The target is the flagellar brake protein YcgR from Thauera aminoaromatica: MAELSTPSPASPAPLDGGRGDELEKFTLRGARQILQLLQDLITHRGLITAHTGGGHSFMTAVLKVDEERGRVVLDPSPDPQANRRALAAPRLTCVTQLDGIRIQFPLVGLGEGQDKGRPALFAPLPAEMLRLQRREFYRLQVPLAHELSCLLKAEDLARKPVEVSARVIDIGAGGVAVVVPTGAAEFVIGGTLPACRLALPDGEPIELDLEVRNLNRQTQRNGTEQLRVGLRFAALPRAADTRIQRYIFKTERALNAKARGGL

The starting binder is a nanobody, numbered sequentially along its chain: DVQLVESGGGLVQAGGSLRLSCAASGFTFSSYAMYWGRQAPGKGREWVSGISSGGGRTAYASSVKGRFTISRDNAKNTLYLQMNNLKPEDTALYYCAKQDWYSGEFPYWGQGTQVTVSS

Computed backbone of the complex, before any changes:
Amino acid sequence: MAELSTPSPASPAPLDGGRGDELEKFTLRGARQILQLLQDLITHRGLITAHTGGGHSFMTAVLKVDEERGRVVLDPSPDPQANRRALAAPRLTCVTQLDGIRIQFPLVGLGEGQDKGRPALFAPLPAEMLRLQRREFYRLQVPLAHELSCLLKAEDLARKPVEVSARVIDIGAGGVAVVVPTGAAEFVIGGTLPACRLALPDGEPIELDLEVRNLNRQTQRNGTEQLRVGLRFAALPRAADTRIQRYIFKTERALNAKARGGL
Amino acid sequence: DVQLVESGGGLVQAGGSLRLSCAASGFTFSSYAMYWGRQAPGKGREWVSGISSGGGRTAYASSVKGRFTISRDNAKNTLYLQMNNLKPEDTALYYCAKQDWYSGEFPYWGQGTQVTVSS
Repeated sequence: MAELSTPSPASPAPLDGGRGDELEKFTLRGARQILQLLQDLITHRGLITAHTGGGHSFMTAVLKVDEERGRVVLDPSPDPQANRRALAAPRLTCVTQLDGIRIQFPLVGLGEGQDKGRPALFAPLPAEMLRLQRREFYRLQVPLAHELSCLLKAEDLARKPVEVSARVIDIGAGGVAVVVPTGAAEFVIGGTLPACRLALPDGEPIELDLEVRNLNRQTQRNGTEQLRVGLRFAALPRAADTRIQRYIFKTERALNAKARGGL
Repeated sequence: DVQLVESGGGLVQAGGSLRLSCAASGFTFSSYAMYWGRQAPGKGREWVSGISSGGGRTAYASSVKGRFTISRDNAKNTLYLQMNNLKPEDTALYYCAKQDWYSGEFPYWGQGTQVTVSS
């Protein structure tokens, strides 16, 4: 499911945990790559949030790419004020998702006109598009039945040490993602949590240092808010790495056997 | 409307110090972790430092750890970066950033303040 709405940001690229050059590797600048990505958005009928500045945005879609004229055709808003804001804006920041991957691109020089006799918005092809695939490694989605947990040694709002037992929702060679109740502890992207304890089903918990890579608030179906914390293994001993990889392989084999057996 | 306005940049000799400020408005400043980033000419954006909403947790890129200190004053809605022992490689446009809670992205950042360190 593509996101339904986002707050109205003016700025395009995100800040990602002290890795300035990592954003560059997600940026497409080749004309052929840009055309293909726009065509994929058309094919998948991706809804786009177009931010016009000043906290305003509207929903649109790429209707077609006019390669001969070097421009993209957008669906206008049914709200005339949104269209006027878009036409007056020095740029649109377009945000969408394709197969769960965030796509972001600027459009400048927006104009209005007709496409097959219907109102449409037009802009030159973007010079760049951000296709933000944040993970390089496979991440196993941890089955709920495993109840994998990680004990975090963190601080509360009063700067006092706290231990928070966090449920592990995914795990890979490079890290884990966990969930904690909102307000249970203070986190900051780039922060290190030393001497945390990852509880795997076999053996004693693994002591390891974790680095916070991302933070998201999430609303559960029942309305409860929790914090998703993306954690990287800062320095993983070889024995700990072996145990994690063994857990991943064994769990994947069990899940694959169920999928085949359930046929 | 989220607004982030950086100030305090300038020209300084290597070994010198500068203190950057980021004035925040349009949101409840004390509820958000805040970040400094920088972009040197011809290079991508680089994360520099972060501070938790209450100010009790800080984090630094390895290139600035021990030389830079992030702080905040929630009563004044202001974020700071104290930069000591500056090096020519610290020359960059410095900007502050705010995370969007629900997407986890950083769509809010200022125009930046230029820091130039001469050798």

Every structure here, and every gain, loss or tie in binding, is computed rather than measured.

The binder's S53 hydrogen-bonds to target E186, its R57 rests against target E155 and E186, and its Y102 lies on target R217. True or false: S53H, R57S and Y102E together change binding very little? Probably false; predicted binding seems to deteriorate. The mutant cannot be placed reliably on the target. Disturbing two partners of E186 may be costly, but no single swap can be blamed.

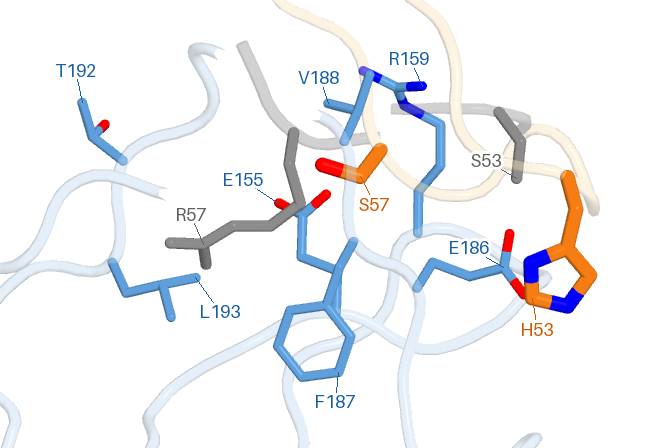
Binder swaps S53H and R57S, old side chains gray and new ones orange, with target E155, R159 and E186 in blue. In every panel, a dashed line is a polar contact in that particular model; the discussion ignores those that don't recur across predictions.

Now take R57S and Y102E with D100Y, at a CDR3 position that has no lasting target contact. Would this mutant bind better or worse than the parent sequence, still our starting design? Neither; the prediction is about the same. The binder shifts, and all three new side chains only graze the target. Its W101 gains packing on target L215 while its W109 loses packing on target S11, perhaps an even trade. We keep none of the swaps.

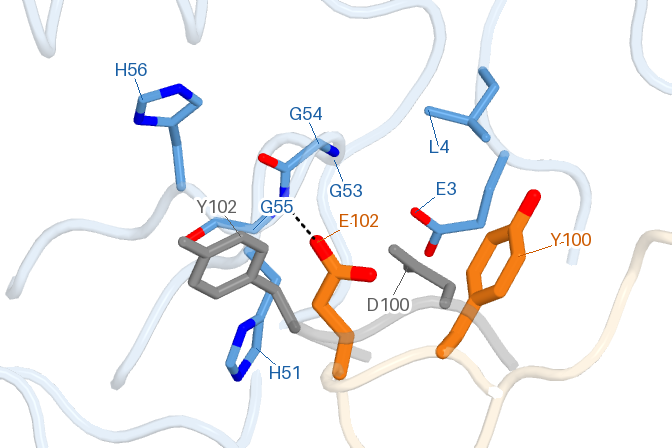
D100Y and Y102E, with the old binder overlaid on the new pose, near target L4, H51, G54 and G55.

In CDR1, binder Y35 sits against target V188 and I189 and hydrogen-bonds to the I189 backbone. Is Y35F a good idea or a bad one? A bad one; computed binding drops, and no dependable pose emerges. Phenylalanine keeps the ring and lacks only the hydroxyl, which suggests that the hydrogen bond helps anchor the binder.

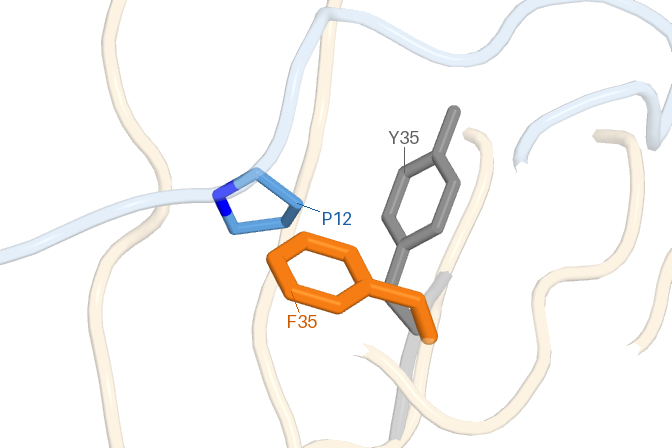
Y35F, with the old binder overlaid on the new pose, and target P12.

Binder W101 lies against target R217, and their backbones share a hydrogen bond. Could W101Y, joined by R57S at the contact with target E155 and E186, boost binding? Yes, predicted binding rises greatly, and this mutant becomes the parent sequence. Y101 keeps both interactions with R217 and also packs against target L215 and L227, while S57 just brushes target E186 and V188. Binder Q99 loses its hydrogen bond to L215, and binder F106 leaves target P14. The smaller aromatic ring plausibly fits better beside the two leucines, although the swaps arrive together and neither can take sole credit.

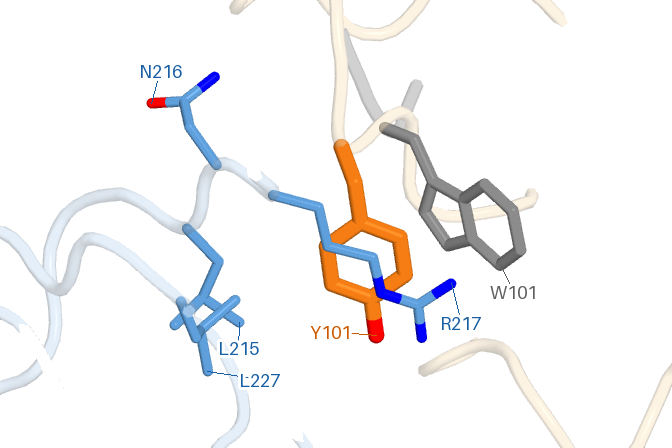
W101Y among target L215, N216, R217 and L227.

Next, Y101W undoes that ring change, Y102E replaces the neighbor lying on target R217, and P107D replaces a proline that skims target P7. Briefly, what happens to binding? It is predicted to suffer badly. There is no trustworthy pose to inspect. The loss fits a preference for tyrosine at 101, but two added negative charges in CDR3 could also be responsible.

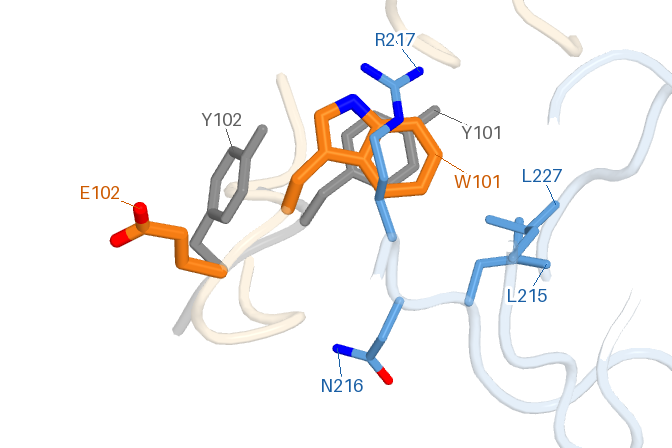
Y101W and Y102E, with the old binder overlaid on the new pose, beside target L215, N216, R217 and L227.

Binder E105 makes only glancing contact with target R102. True or false: E105T changes binding very little? False; modelled binding improves, and the swap joins the parent sequence. The pose moves, yet T105 has no steady partner, so the contacts do not explain the gain. Removing a charge that lacks a firm salt bridge is one possible benefit.

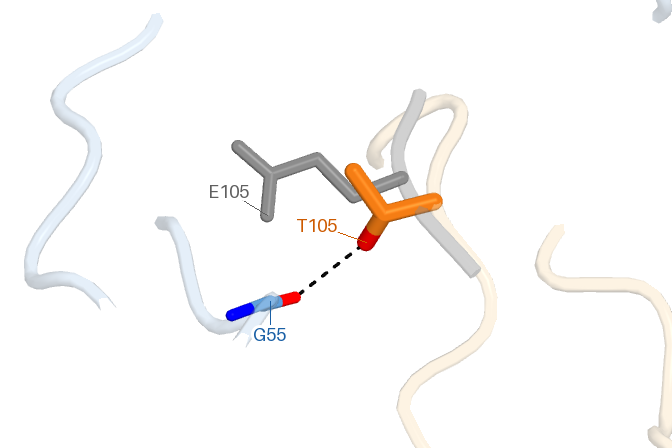
E105T, with the old binder overlaid on the new pose, and target G55.

Binder Y102 still rests on target R217, while S103 holds nothing consistently. If you were ordering a mutant with Y102L and S103W, should you expect better or worse binding? Neither; it is computed to be about level, so the parent sequence stays. In a shifted pose, L102 meets target H51 and V95, and W103 spreads over target L23, R102, Q104, L130 and L132. New backbone hydrogen bonds form too. Perhaps rearranging the loop and burying polar groups costs as much as the added surface earns.

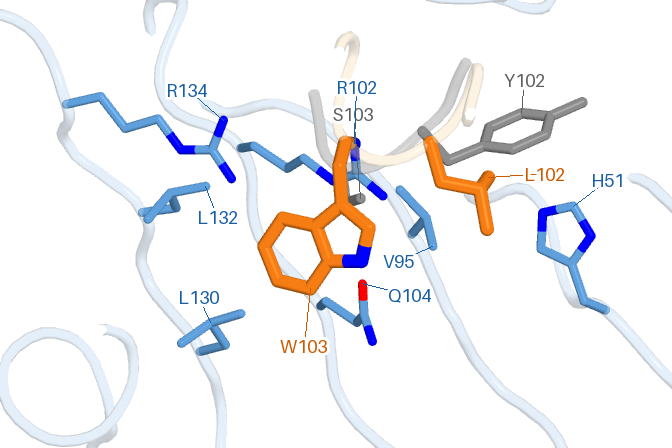
Y102L and S103W, with the old binder overlaid on the new pose, against target H51, V95, R102, Q104, L130 and L132.

Target R217 is positively charged, lightly touched by binder Y32 and more fully by Y102. Is making both acidic, with Y32D and Y102E, a good idea or a bad one? Bad; predicted affinity falls. D32 does form a salt bridge with R217, but E102 hardly reaches it, the binder moves, and its G55, G56 and S57 lose their hold on target E186. Despite some gains elsewhere in CDR3, the new charge pair apparently cannot repay those losses.

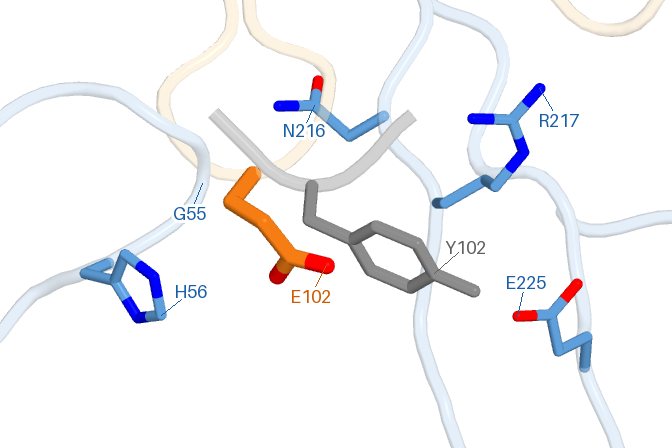
Y102E near target N216, R217 and E225.

Binder P107 now has just a faint contact with target L4. Could P107S strengthen binding? Yes, the prediction improves, and we carry the swap into the parent sequence. S107 itself has no stable contact, but the pose adjusts. Binder Q99 packs against target L215 and hydrogen-bonds to its backbone. A backbone hydrogen bond to target N216 passes from binder Y101 to Y102, which leaves target R217. Proline restricts the backbone, so serine may free CDR3 to settle along this strand.

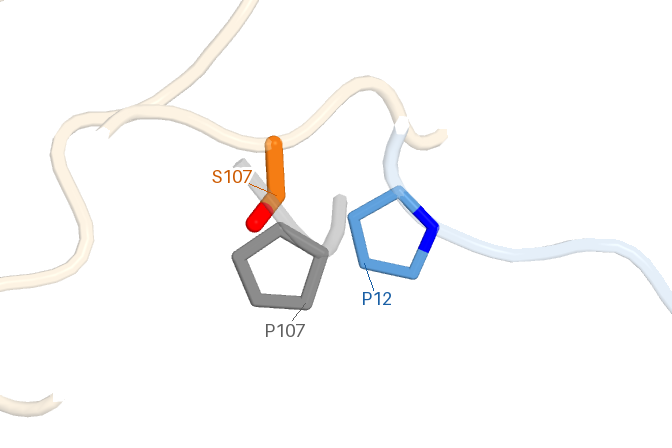
P107S, with the old binder overlaid on the new pose, and target P12.

Binder T58 scarcely reaches target R159 and V188, and Y102 now holds target N216 through its backbone. In short, what do T58E and Y102E do for binding? Very little, by prediction, and neither is kept. In a shifted pose, E58 lies against R159 and forms a salt bridge, while E102 preserves the backbone bond. Surface salt bridges often gain little over contact with water, which may be the case here.

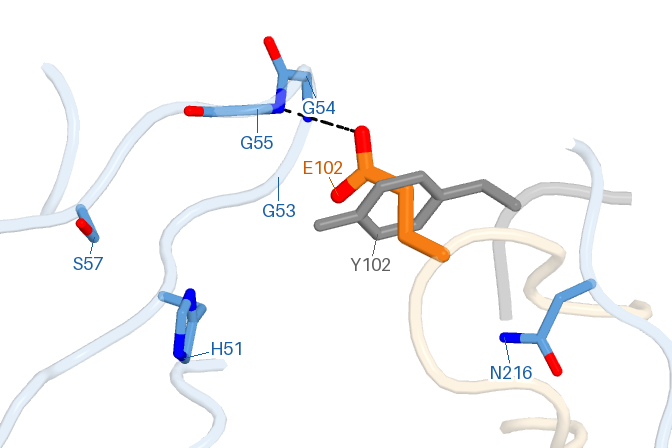
Y102E with target H51, G54, G55 and N216.

Binder A59 sits against target G190, Y102 bonds to target N216, and S107 has no regular partner. True or false: A59H, Y102E and S107P together leave binding nearly unchanged? False; computed binding deteriorates sharply. H59 lies on target V188 and G191, E102 keeps its backbone bond, and P107 finds no steady contact. As the binder shifts, its S52 loses target E186, though S53 picks it up, and its S31 loses a hydrogen bond to target R217. Histidine may be too bulky for this close approach, and the restored proline probably adds to the cost.

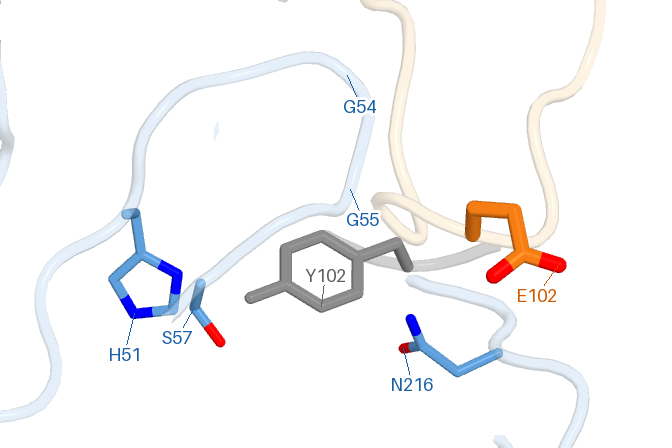
Y102E beside target H51, G55, S57 and N216.

Binder I51 lies at the fringe of target R159 and V188. Would an I51V mutant bind better or worse than the parent sequence? Neither; it is expected to bind about equally, and isoleucine stays. V51 still grazes V188, and the binder's framework picks up contacts with target M1 and S11. Trimming a methyl group from so marginal a contact seems to matter little.

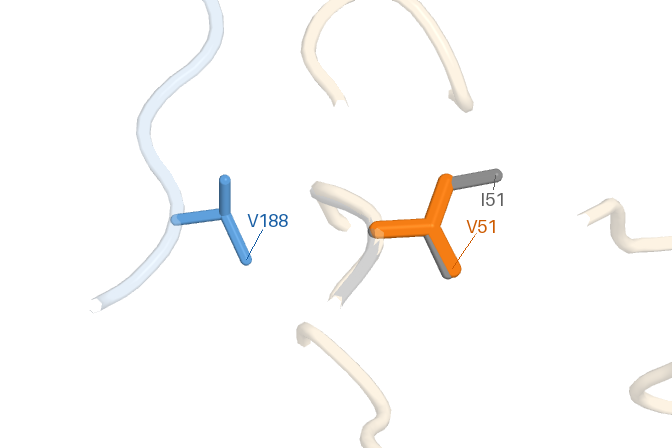
I51V, with the old binder overlaid on the new pose, and target V188.

Return to binder A59, on target G190. Is A59T, again with Y102E and S107P, a good idea or a bad one? A bad one; modelled binding drops. The pose shifts, with T59 packing against target G190 and G191 and hydrogen-bonding to the G190 backbone. E102 keeps its bond to target N216, and P107 remains unengaged. Only position 59 differs from the histidine mutant, so threonine appears better tolerated than histidine. Whether it matches alanine is hidden by the accompanying swaps.

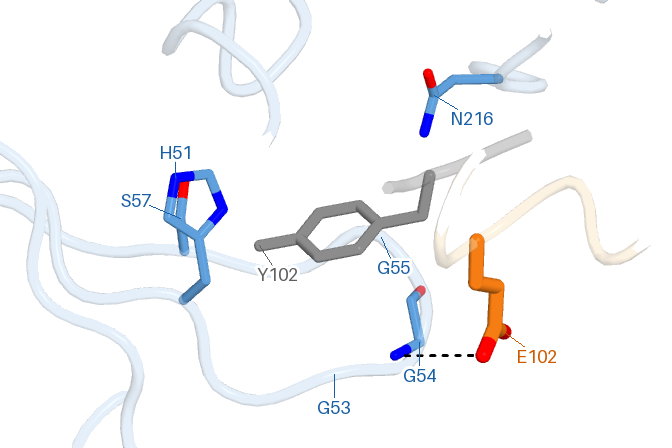
Y102E alongside target H51, G53, G54, G55 and N216.

Binder S103 only brushes target N216, and S107 has no persistent contact. Could S103W with S107P raise affinity? No, it is predicted to lower it. W103 packs against target Q104 and L130, with a backbone hydrogen bond to Q104, and P107 meets target P12. But the binder moves, and its Q99 loses the hydrogen bond to target L215. That bond returned when serine replaced proline, making the proline a reasonable suspect, though this mutant does not isolate it.

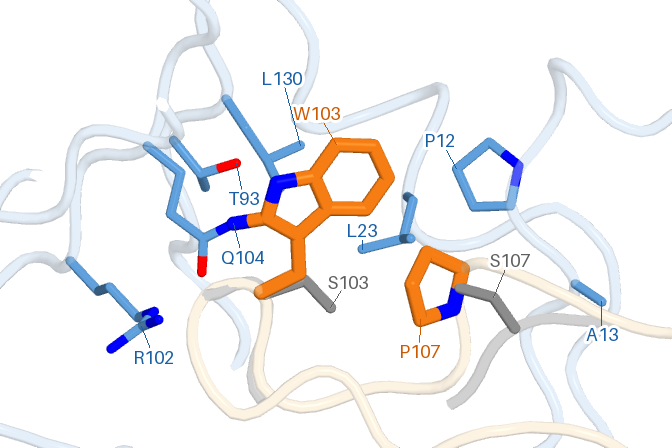
S103W and S107P, with the old binder overlaid on the new pose, near target P12, Q104 and L130.

The best design overall carries R57S, W101Y, E105T and P107S, and is predicted to bind far better than the start: DVQLVESGGGLVQAGGSLRLSCAASGFTFSSYAMYWGRQAPGKGREWVSGISSGGGSTAYASSVKGRFTISRDNAKNTLYLQMNNLKPEDTALYYCAKQDYYSGTFSYWGQGTQVTVSS

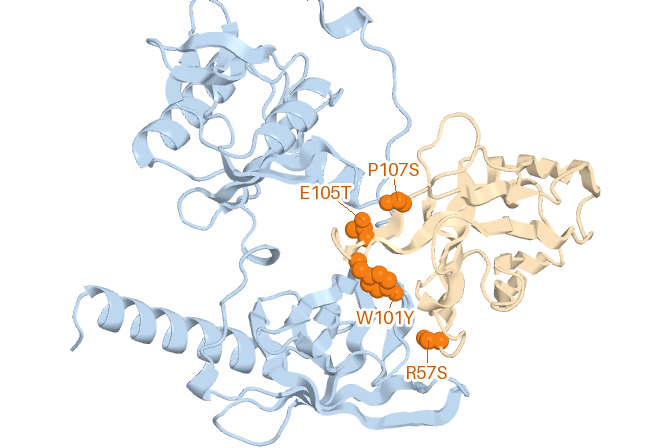
The final complex, with the target pale blue, the binder pale orange and the side chains that differ from the start as orange spheres.

So what does this target want? The predictions favor a CDR3 that follows the target strand from L215 to R217, with binder Q99, Y101, Y102 and G104 supplying hydrogen bonds, mostly through their backbones, and a tyrosine at 101 resting against target L215, R217 and L227. On the neighboring target loop, they favor binder Y35, hydroxyl included, against V188 and I189. The favored design also cups target E186 with the serines and glycines of CDR2 and sets a small residue at binder position 59 against target G190.

At binder positions 105 and 107, the predictions prefer threonine and serine to glutamate and proline, even without steady contacts. They argue against removing the Y35 hydroxyl, putting histidine at 59 or restoring proline at 107. Mutants that add acidic residues or a tryptophan at 103, always tested alongside other swaps, show no predicted gain, however attractive their new contacts look.